# A nanobody against a Mesorhizobium acetyltransferase

The site on this acetyltransferase, from an unclassified Mesorhizobium, posed a mixed chemical problem. Acidic side chains lay on one stretch and basic ones on another, with valines and leucines among them. A binder had to cover the nonpolar atoms without stranding the charges.

Target sequence: MDAQVVENVEQDRFELPIAGDMFAAAYYRLEGGKVALIHTEVPSEFSGQGIASRLAQGTFELLRKTGRKAILKCPFMSRFFAKHPDYADVLDG

Starting nanobody: QVQLQESGGGLVQAGGSLRLSCAVSGIIFSIATFYWYRQAPGKQRELVAIINSRGATKYADSAKGRFTISRDNTKNTVYLQMDNLKPEDTAVYYCNALVRNTAYWGQGTQVTVSS

Modelled complex:
Amino acid sequence: MDAQVVENVEQDRFELPIAGDMFAAAYYRLEGGKVALIHTEVPSEFSGQGIASRLAQGTFELLRKTGRKAILKCPFMSRFFAKHPDYADVLDG
Amino acid sequence: QVQLQESGGGLVQAGGSLRLSCAVSGIIFSIATFYWYRQAPGKQRELVAIINSRGATKYADSAKGRFTISRDNTKNTVYLQMDNLKPEDTAVYYCNALVRNTAYWGQGTQVTVSS
């Protein structure tokens, strides 16, 4: 499974494909020209496999590559950043 | 060699309009997602608009209703139509492309809106 996180502009989310039609998602809205990450979902049958961490990592990498800044309004994303402070360049500030 | 070349900036009075262009070469234009950013002196760079390969668009609140992003796949060019311009729109405007997992950056064009 070599899926990469992609942005679904139509549905306001970043997606990590998992299997079949299933994916993990980080939902967002634009606030002041920044990407507010508001909700993270992983299908329950894939919990405990590091999927949410892979989604977060790929989301921050895409934001970094495209020069966007994130606002963390999702508890999971906040905890992920606390463990990976090298993404500080992607956060608002 | 990939090139993103912005043009169409300049000085304009408040209430006026400008159309920015981003001419693109060296990438597969039809599969790229394009972004317009702006950065005013002393401020952080901010996203203005997105257009993906399917033509879906998204706008920052500051741009919504006044700016329109579009793309022309036959000319390999992305546009930002800016209407009802305000002094707070004064900034350098940048075009960026994401093709697969690689991002490319333009050098920017200055927009100055006088009151």
């Amino acid at each position: 499974m070599d899926a990469q996180v992609v942005e679904n502009v139509e549905q306001d989310r970043f997606e990590l494909p998992i299997a079949g039609d299933m994916f993990a998602a980080a939902y967002y809205r634009l606030e002041g020209g920044k990407v507010a990450l508001i909700h993270t979902e992983v299908p329950s049958e894939f919990s405990g496999q590091g999927i949410a961490s892979r989604l977060a990592q790929g989301t921050f990498e895409l934001l970094r590559k495209t020069g966007r800044k994130a606002i963390l309004k999702c508890p999971f994303m906040s905890r992920f950043f606390a463990k990976h402070p090298d993404y500080a360049d992607v956060l608002d500030g | 060699q990939v090139q993103l070349q912005e043009s169409g900036g300049g000085l304009v009075q408040a209430g006026g309009s400008l159309r920015l262009s981003c001419a693109v070469s060296g990438i597969i234009f039809s599969i790229a997602t394009f972004y317009w950013y702006r950065q005013a002196p002393g401020k952080q760079r901010e996203l203005v608009a997105i257009i993906n390969s399917r033509g879906a668009t998204k706008y920052a609140d500051s741009a919504k209703g006044r700016f329109t992003i579009s793309r022309d796949n036959t000319k390999n060019t992305v546009y930002l139509q800016m209407d009802n311009l305000k002094p707070e729109d004064t900034a350098v405007y940048y075009c960026n492309a994401l093709v697969r997992n690689t991002a490319y950056w333009g050098q920017g064009t200055q927009v100055t809106v006088s009151s």

Numbering ran sequentially along each chain, not by an antibody scheme. All structures and outcomes were computed from predicted interfaces, not measured. Each round mutated the nanobody and compared it with the parent, the best design so far.

## Round 1: Ala32Leu/Lys58Asn

Ala32 in CDR1 had no steady contact, while Lys58 in CDR2 formed a salt bridge with target Asp12 and lay against Val9, Tyr28 and Leu30. With Ala32Leu/Lys58Asn, predicted binding ended up far worse. No reliable pose emerged. Losing the charge was a plausible cause, though Leu32 could have contributed.

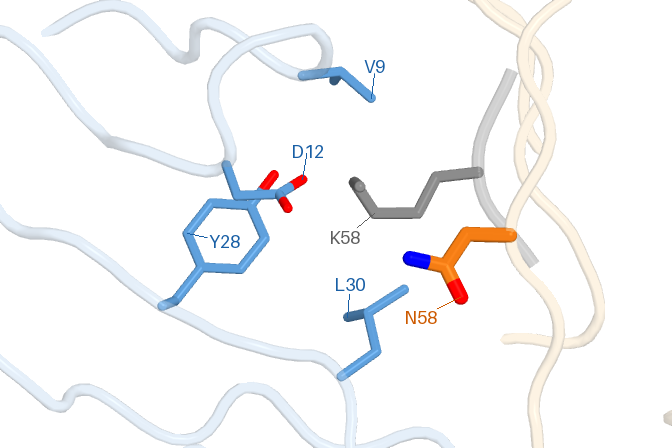
Lys58Asn beside target Val9, Asp12, Tyr28 and Leu30, with the old side chain gray, the new one orange and target residues blue. Only one of the repeated predictions is pictured each time, with dashes for its possible hydrogen bonds; the text goes by what most predictions agree on, which may be fewer bonds.

## Round 2: Tyr35His/Lys58Val

Tyr35 in CDR1 rested on target Thr66 and Arg68, and Lys58 paired with Asp12. When Tyr35His/Lys58Val was made, the binder was predicted to bind far worse. The model could not place it confidently. A smaller, more polar ring or the missing charge could each have been responsible.

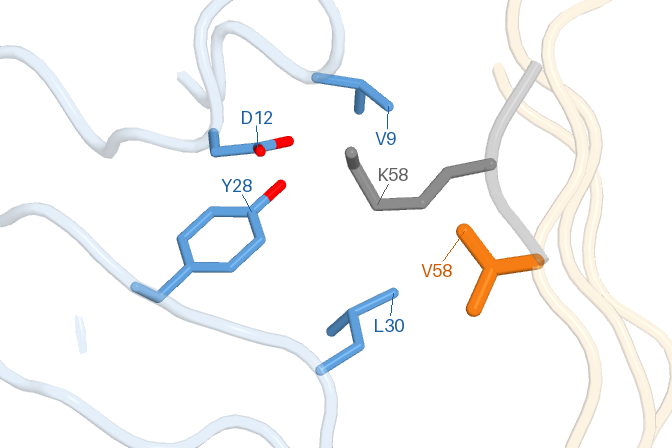
Lys58Val beside target Val9, Asp12, Tyr28 and Leu30.

## Round 3: Tyr35Asp

This mutation changed only the ring lying on target Thr66 and Arg68. Tyr35Asp appeared to impair predicted binding severely. No dependable pose remained. A short carboxylate probably could not replace the ring's broad surface, even with an arginine nearby.

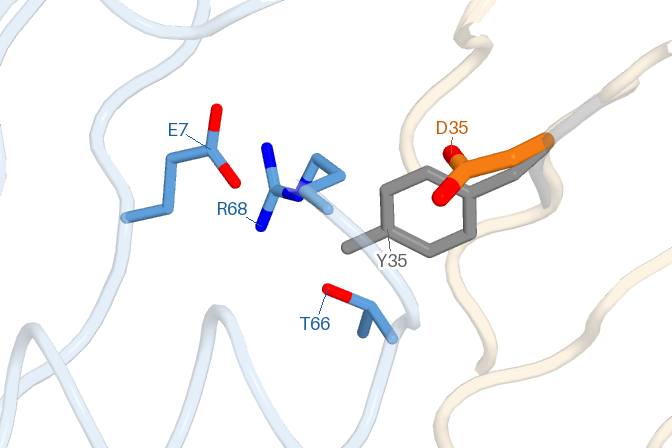
Tyr35Asp overlaid on the parent's pose, with target Glu7, Thr66 and Arg68.

## Round 4: Ala103Pro

Ala103 in CDR3 touched target Lys65. Our calculations indicated that Ala103Pro was about neutral toward complex formation, and the parent stayed. Proline kept the contact, suggesting that either compact, nonpolar residue sufficed.

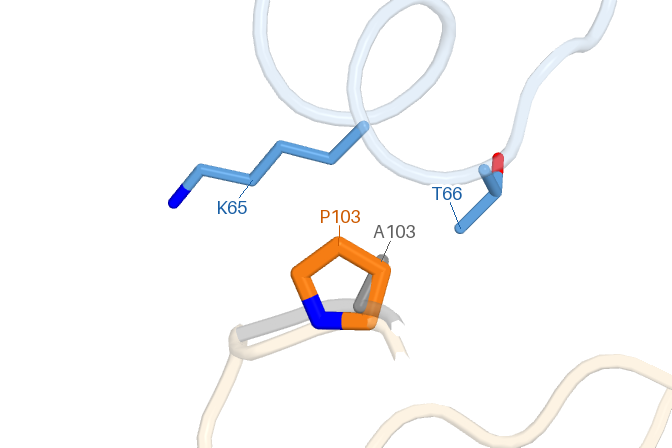
Ala103Pro beside target Lys65 and Thr66.

## Round 5: Thr57Ser/Leu98Gly

Thr57 in CDR2 made no steady contact, while Leu98 in CDR3 sat against target Leu62 and Thr66. With Thr57Ser/Leu98Gly, modelled binding ended up much weaker. The pose became uncertain. Stripping hydrophobic cover from the target's helix seemed the likelier cause, though neither mutation was tested alone.

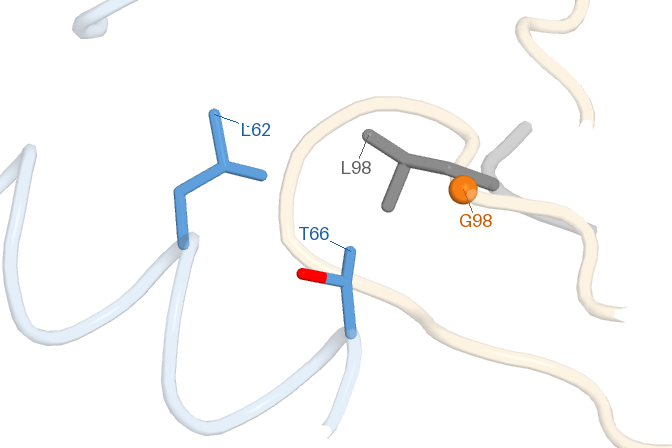
Leu98Gly beside target Leu62 and Thr66.

## Round 6: Tyr35Ile/Ala103Ile

Tyr35 covered target Thr66 and Arg68, and Ala103 met Lys65. Once Tyr35Ile/Ala103Ile was made, the binder was expected to bind far worse. No convincing complex formed in the model. Branched isoleucine may have imitated a flat ring poorly at 35, or crowded position 103.

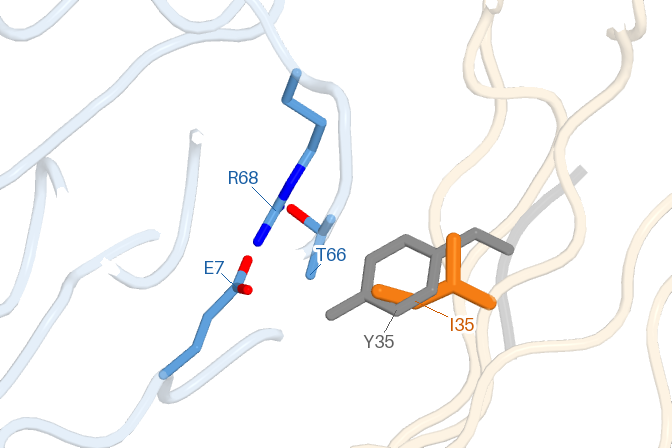
Tyr35Ile beside target Glu7, Thr66 and Arg68.

## Round 7: Tyr35Phe

This mutation removed the hydroxyl from the ring on target Thr66 and Arg68. Tyr35Phe appeared to improve predicted binding and entered the parent. Phenylalanine kept both contacts. The six-membered ring seemed to be what mattered, and the hydroxyl may have cost more to shield from water than it returned.

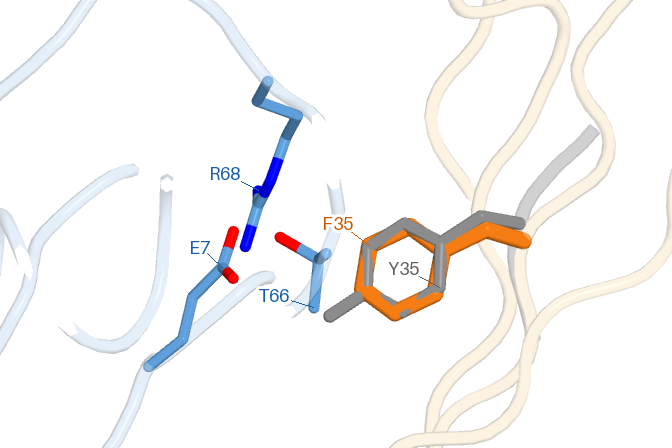
Tyr35Phe beside target Glu7, Thr66 and Arg68.

## Round 8: Arg54Lys

Arg54 in CDR2 formed a salt bridge with target Glu10. Our calculations indicated that Arg54Lys disfavored complex formation, so it was dropped. Lysine only grazed Glu10. In this loop, the shorter side chain apparently could not sustain the ion pair.

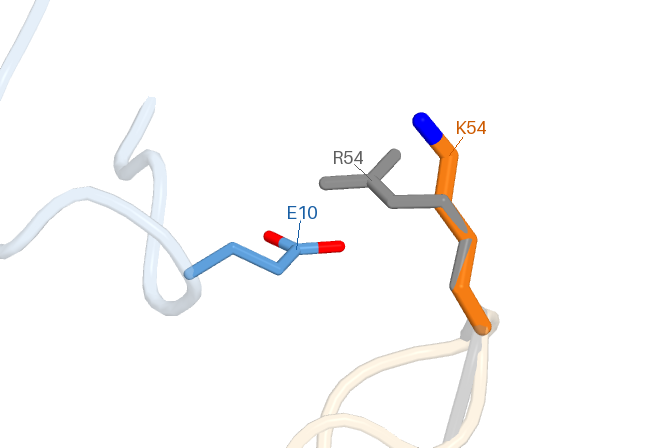
Arg54Lys beside target Glu10.

## Round 9: Asn96Gln

Asn96 in CDR3 only brushed target Lys65 and Thr66. With Asn96Gln, predicted binding ended up stronger, and the mutation was kept. Glutamine lay against Thr66 and hydrogen-bonded to its backbone, while the binder's Trp105 lost contact with that residue. The extra methylene probably brought the amide within reach.

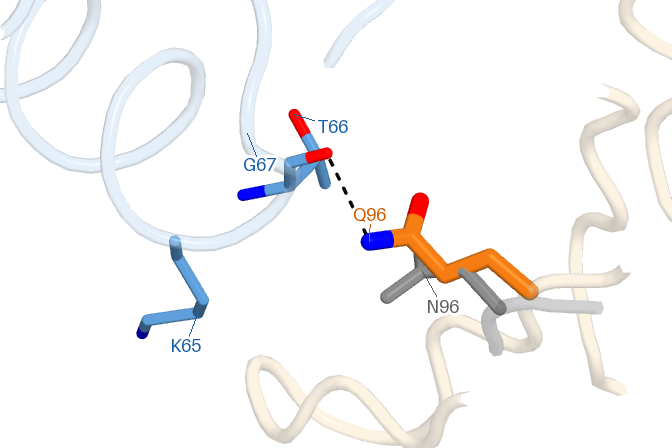
Asn96Gln beside target Lys65, Thr66 and Gly67.

## Round 10: Arg54Lys

The arginine paired with target Glu10 was replaced again, now alongside Gln96. When Arg54Lys was made, the binder was predicted to bind worse, and the parent stayed. Lysine again made little contact with Glu10, suggesting that the CDR3 change had not altered this loop's needs.

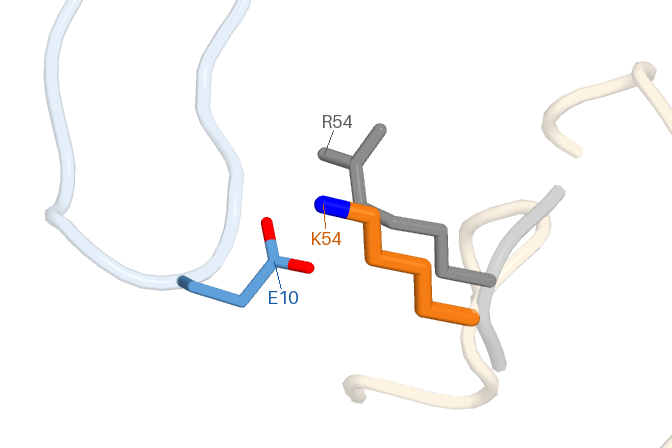
Arg54Lys with target Glu10.

## Round 11: Asn52Gly/Arg54Lys

Asn52 in CDR2 touched target Val9 and hydrogen-bonded to Glu10, Arg54's salt-bridge partner. Asn52Gly/Arg54Lys appeared to improve modelled binding, and both mutations were carried forward.

Gly52 scarcely touched the target, but Lys54 now lay against Glu10 and hydrogen-bonded to it through its own backbone. The binder's Ile50 gained contact with Val9, while Lys58 left Leu30. Since lysine alone had been unfavorable, glycine probably let the loop settle differently. Gly52 was never tested with arginine at 54.

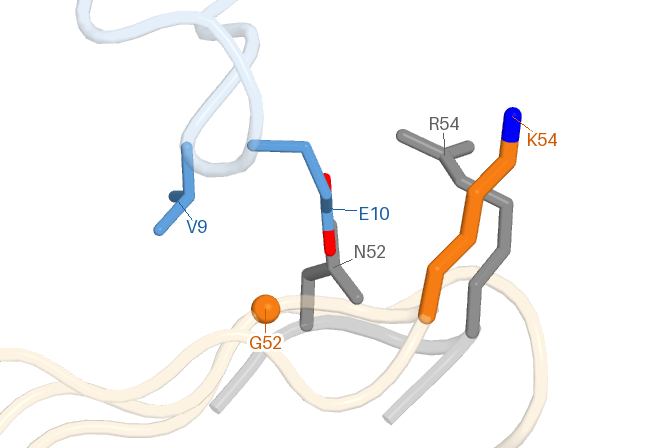
Asn52Gly/Arg54Lys beside target Val9 and Glu10.

## Round 12: Phe35Tyr/Gln96Asn

Phe35 rested on target Thr66 and Arg68, and Gln96 bonded to the Thr66 backbone. Our calculations indicated that the reversion Phe35Tyr/Gln96Asn strongly disfavored complex formation, and it was discarded.

Tyr35 kept its packing and added hydrogen bonds to target Glu7 and Arg68, and the binder's Trp105 regained Thr66, but Asn96 lost the backbone bond. The result agreed with rounds 7 and 9 and suggested that added polar contacts need not repay their desolvation.

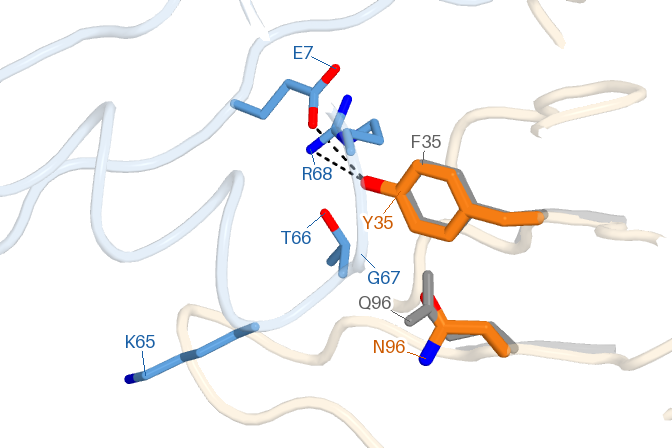
Phe35Tyr/Gln96Asn beside target Glu7, Lys65, Thr66, Gly67 and Arg68.

## Round 13: Lys58Arg/Asn101Gln

Lys58 paired with target Asp12, touched Val9 and Tyr28, and hydrogen-bonded to the Val9 backbone. Asn101 in CDR3 bonded to target Gln4 and, through its own backbone, to Lys65. With Lys58Arg/Asn101Gln, predicted binding ended up stronger, giving a new parent.

Arg58 kept the salt bridge and backbone bond but not the packing, and the binder's Ile50 gained Leu30. Gln101 retained the Lys65 bond, lay against Gln4 and Leu62, and hydrogen-bonded to the Val5 backbone. Its longer reach plausibly helped, though credit could not be divided between the mutations.

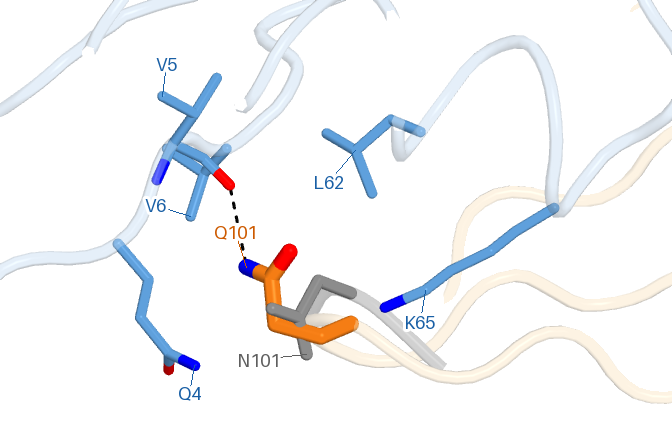
Asn101Gln beside target Gln4, Val5, Val6, Leu62 and Lys65.

## Round 14: Thr33Ser/Gly52Arg

Thr33 in CDR1 skimmed target Val9, and Gly52 skimmed Val9 and Glu10. When Thr33Ser/Gly52Arg was made, the binder was expected to bind far worse. No trustworthy pose was found. Arginine probably crowded the rearranged loop despite the nearby acid, although Ser33 could not be excluded.

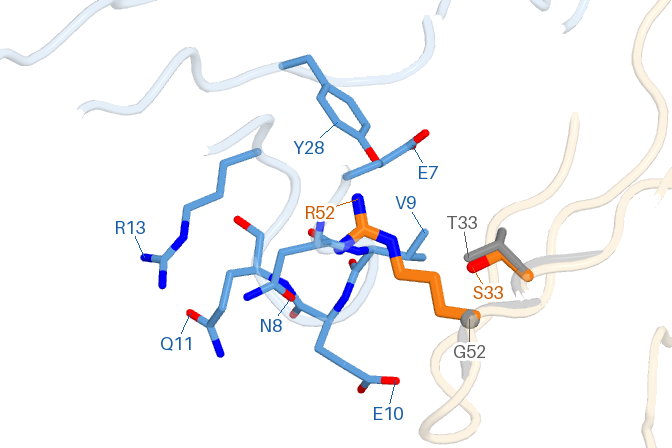
Thr33Ser/Gly52Arg overlaid on the parent's pose, with target residues including Glu7, Val9, Glu10 and Tyr28.

## Round 15: Tyr59Arg/Gln101Phe

Tyr59 in CDR2 lightly touched target Leu30, while Gln101 linked Gln4, Val5, Leu62 and Lys65. Tyr59Arg/Gln101Phe appeared to impair predicted binding and was not kept.

Arg59 remained marginal. Phe101 met Gln4 and Val6 and kept the Lys65 bond, but lost Leu62 and the Val5 bond, possibly explaining the decline. Elsewhere, the binder's Arg58 gained Leu30 and Ala56 lost Val9.

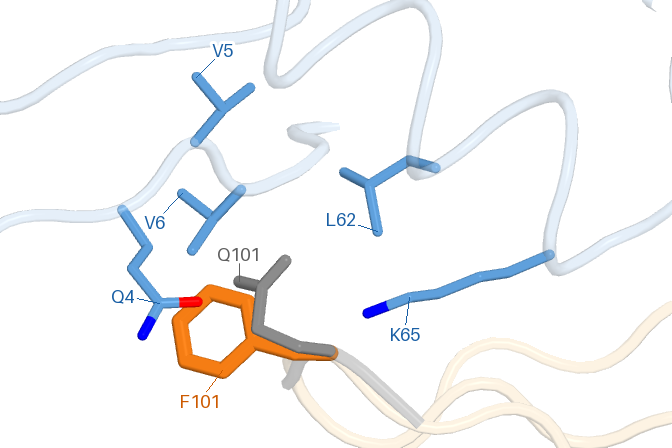
Gln101Phe beside target Gln4, Val5, Val6, Leu62 and Lys65.

## Round 16: Gln101His

Only the glutamine spanning target Gln4, Val5, Leu62 and Lys65 was changed. Our calculations indicated that Gln101His disfavored complex formation, so the parent stayed.

Histidine kept the Val5 and Lys65 bonds and added one to Gln4, and the binder's Arg58 gained Leu30. Like asparagine and phenylalanine, however, histidine missed Leu62, suggesting that glutamine's flexible reach mattered.

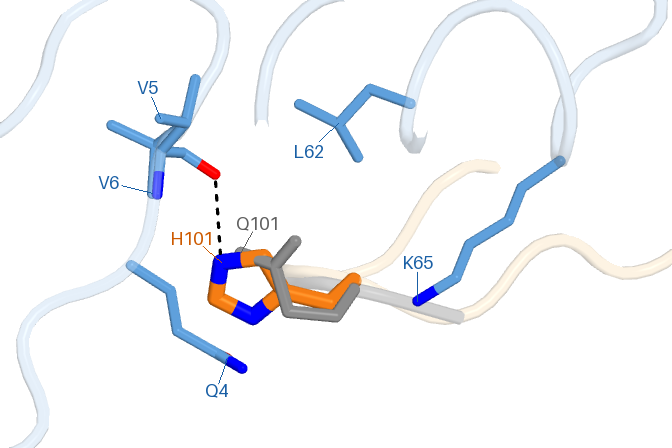
Gln101His beside target Gln4, Val5, Val6, Leu62 and Lys65.

## The resulting design

The best design came from round 13 and carried Tyr35Phe/Asn52Gly/Arg54Lys/Lys58Arg/Asn96Gln/Asn101Gln. It was predicted to bind far better than the start, with a confidently modelled interface.

Final nanobody: QVQLQESGGGLVQAGGSLRLSCAVSGIIFSIATFFWYRQAPGKQRELVAIIGSKGATRYADSAKGRFTISRDNTKNTVYLQMDNLKPEDTAVYYCQALVRQTAYWGQGTQVTVSS

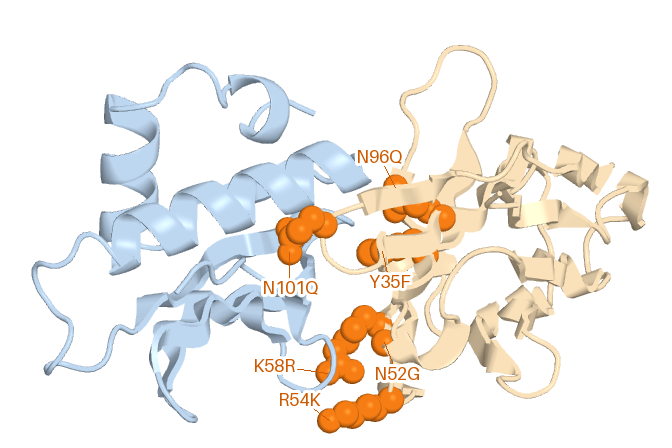
The final complex, with the target pale blue, the binder pale orange and side chains differing from the start as orange spheres.

## What this target wanted

Around target Leu62, Lys65, Thr66 and Arg68, the predictions favored nonpolar cover combined with hydrogen bonds to the backbone. That meant phenylalanine at binder position 35, glutamine at 96 and 101, probably leucine at 98, and a compact residue at 103. Framework Tyr37, never varied, also bonded to the Thr66 backbone.

Around target Val9, Glu10 and Asp12, they favored a long cation at 58 and glycine at 52 paired with lysine at 54. Backbone groups of binder residues 54 to 56 held Glu10, while Leu47 and Ile50 covered Leu30.

The predictions argued against aspartate at 35, histidine at 101, and lysine at 54 while Asn52 remained. Less certainly, because other mutations accompanied them, they disfavored histidine or isoleucine at 35, a neutral residue at 58, bulk at 52, glycine at 98 and phenylalanine at 101.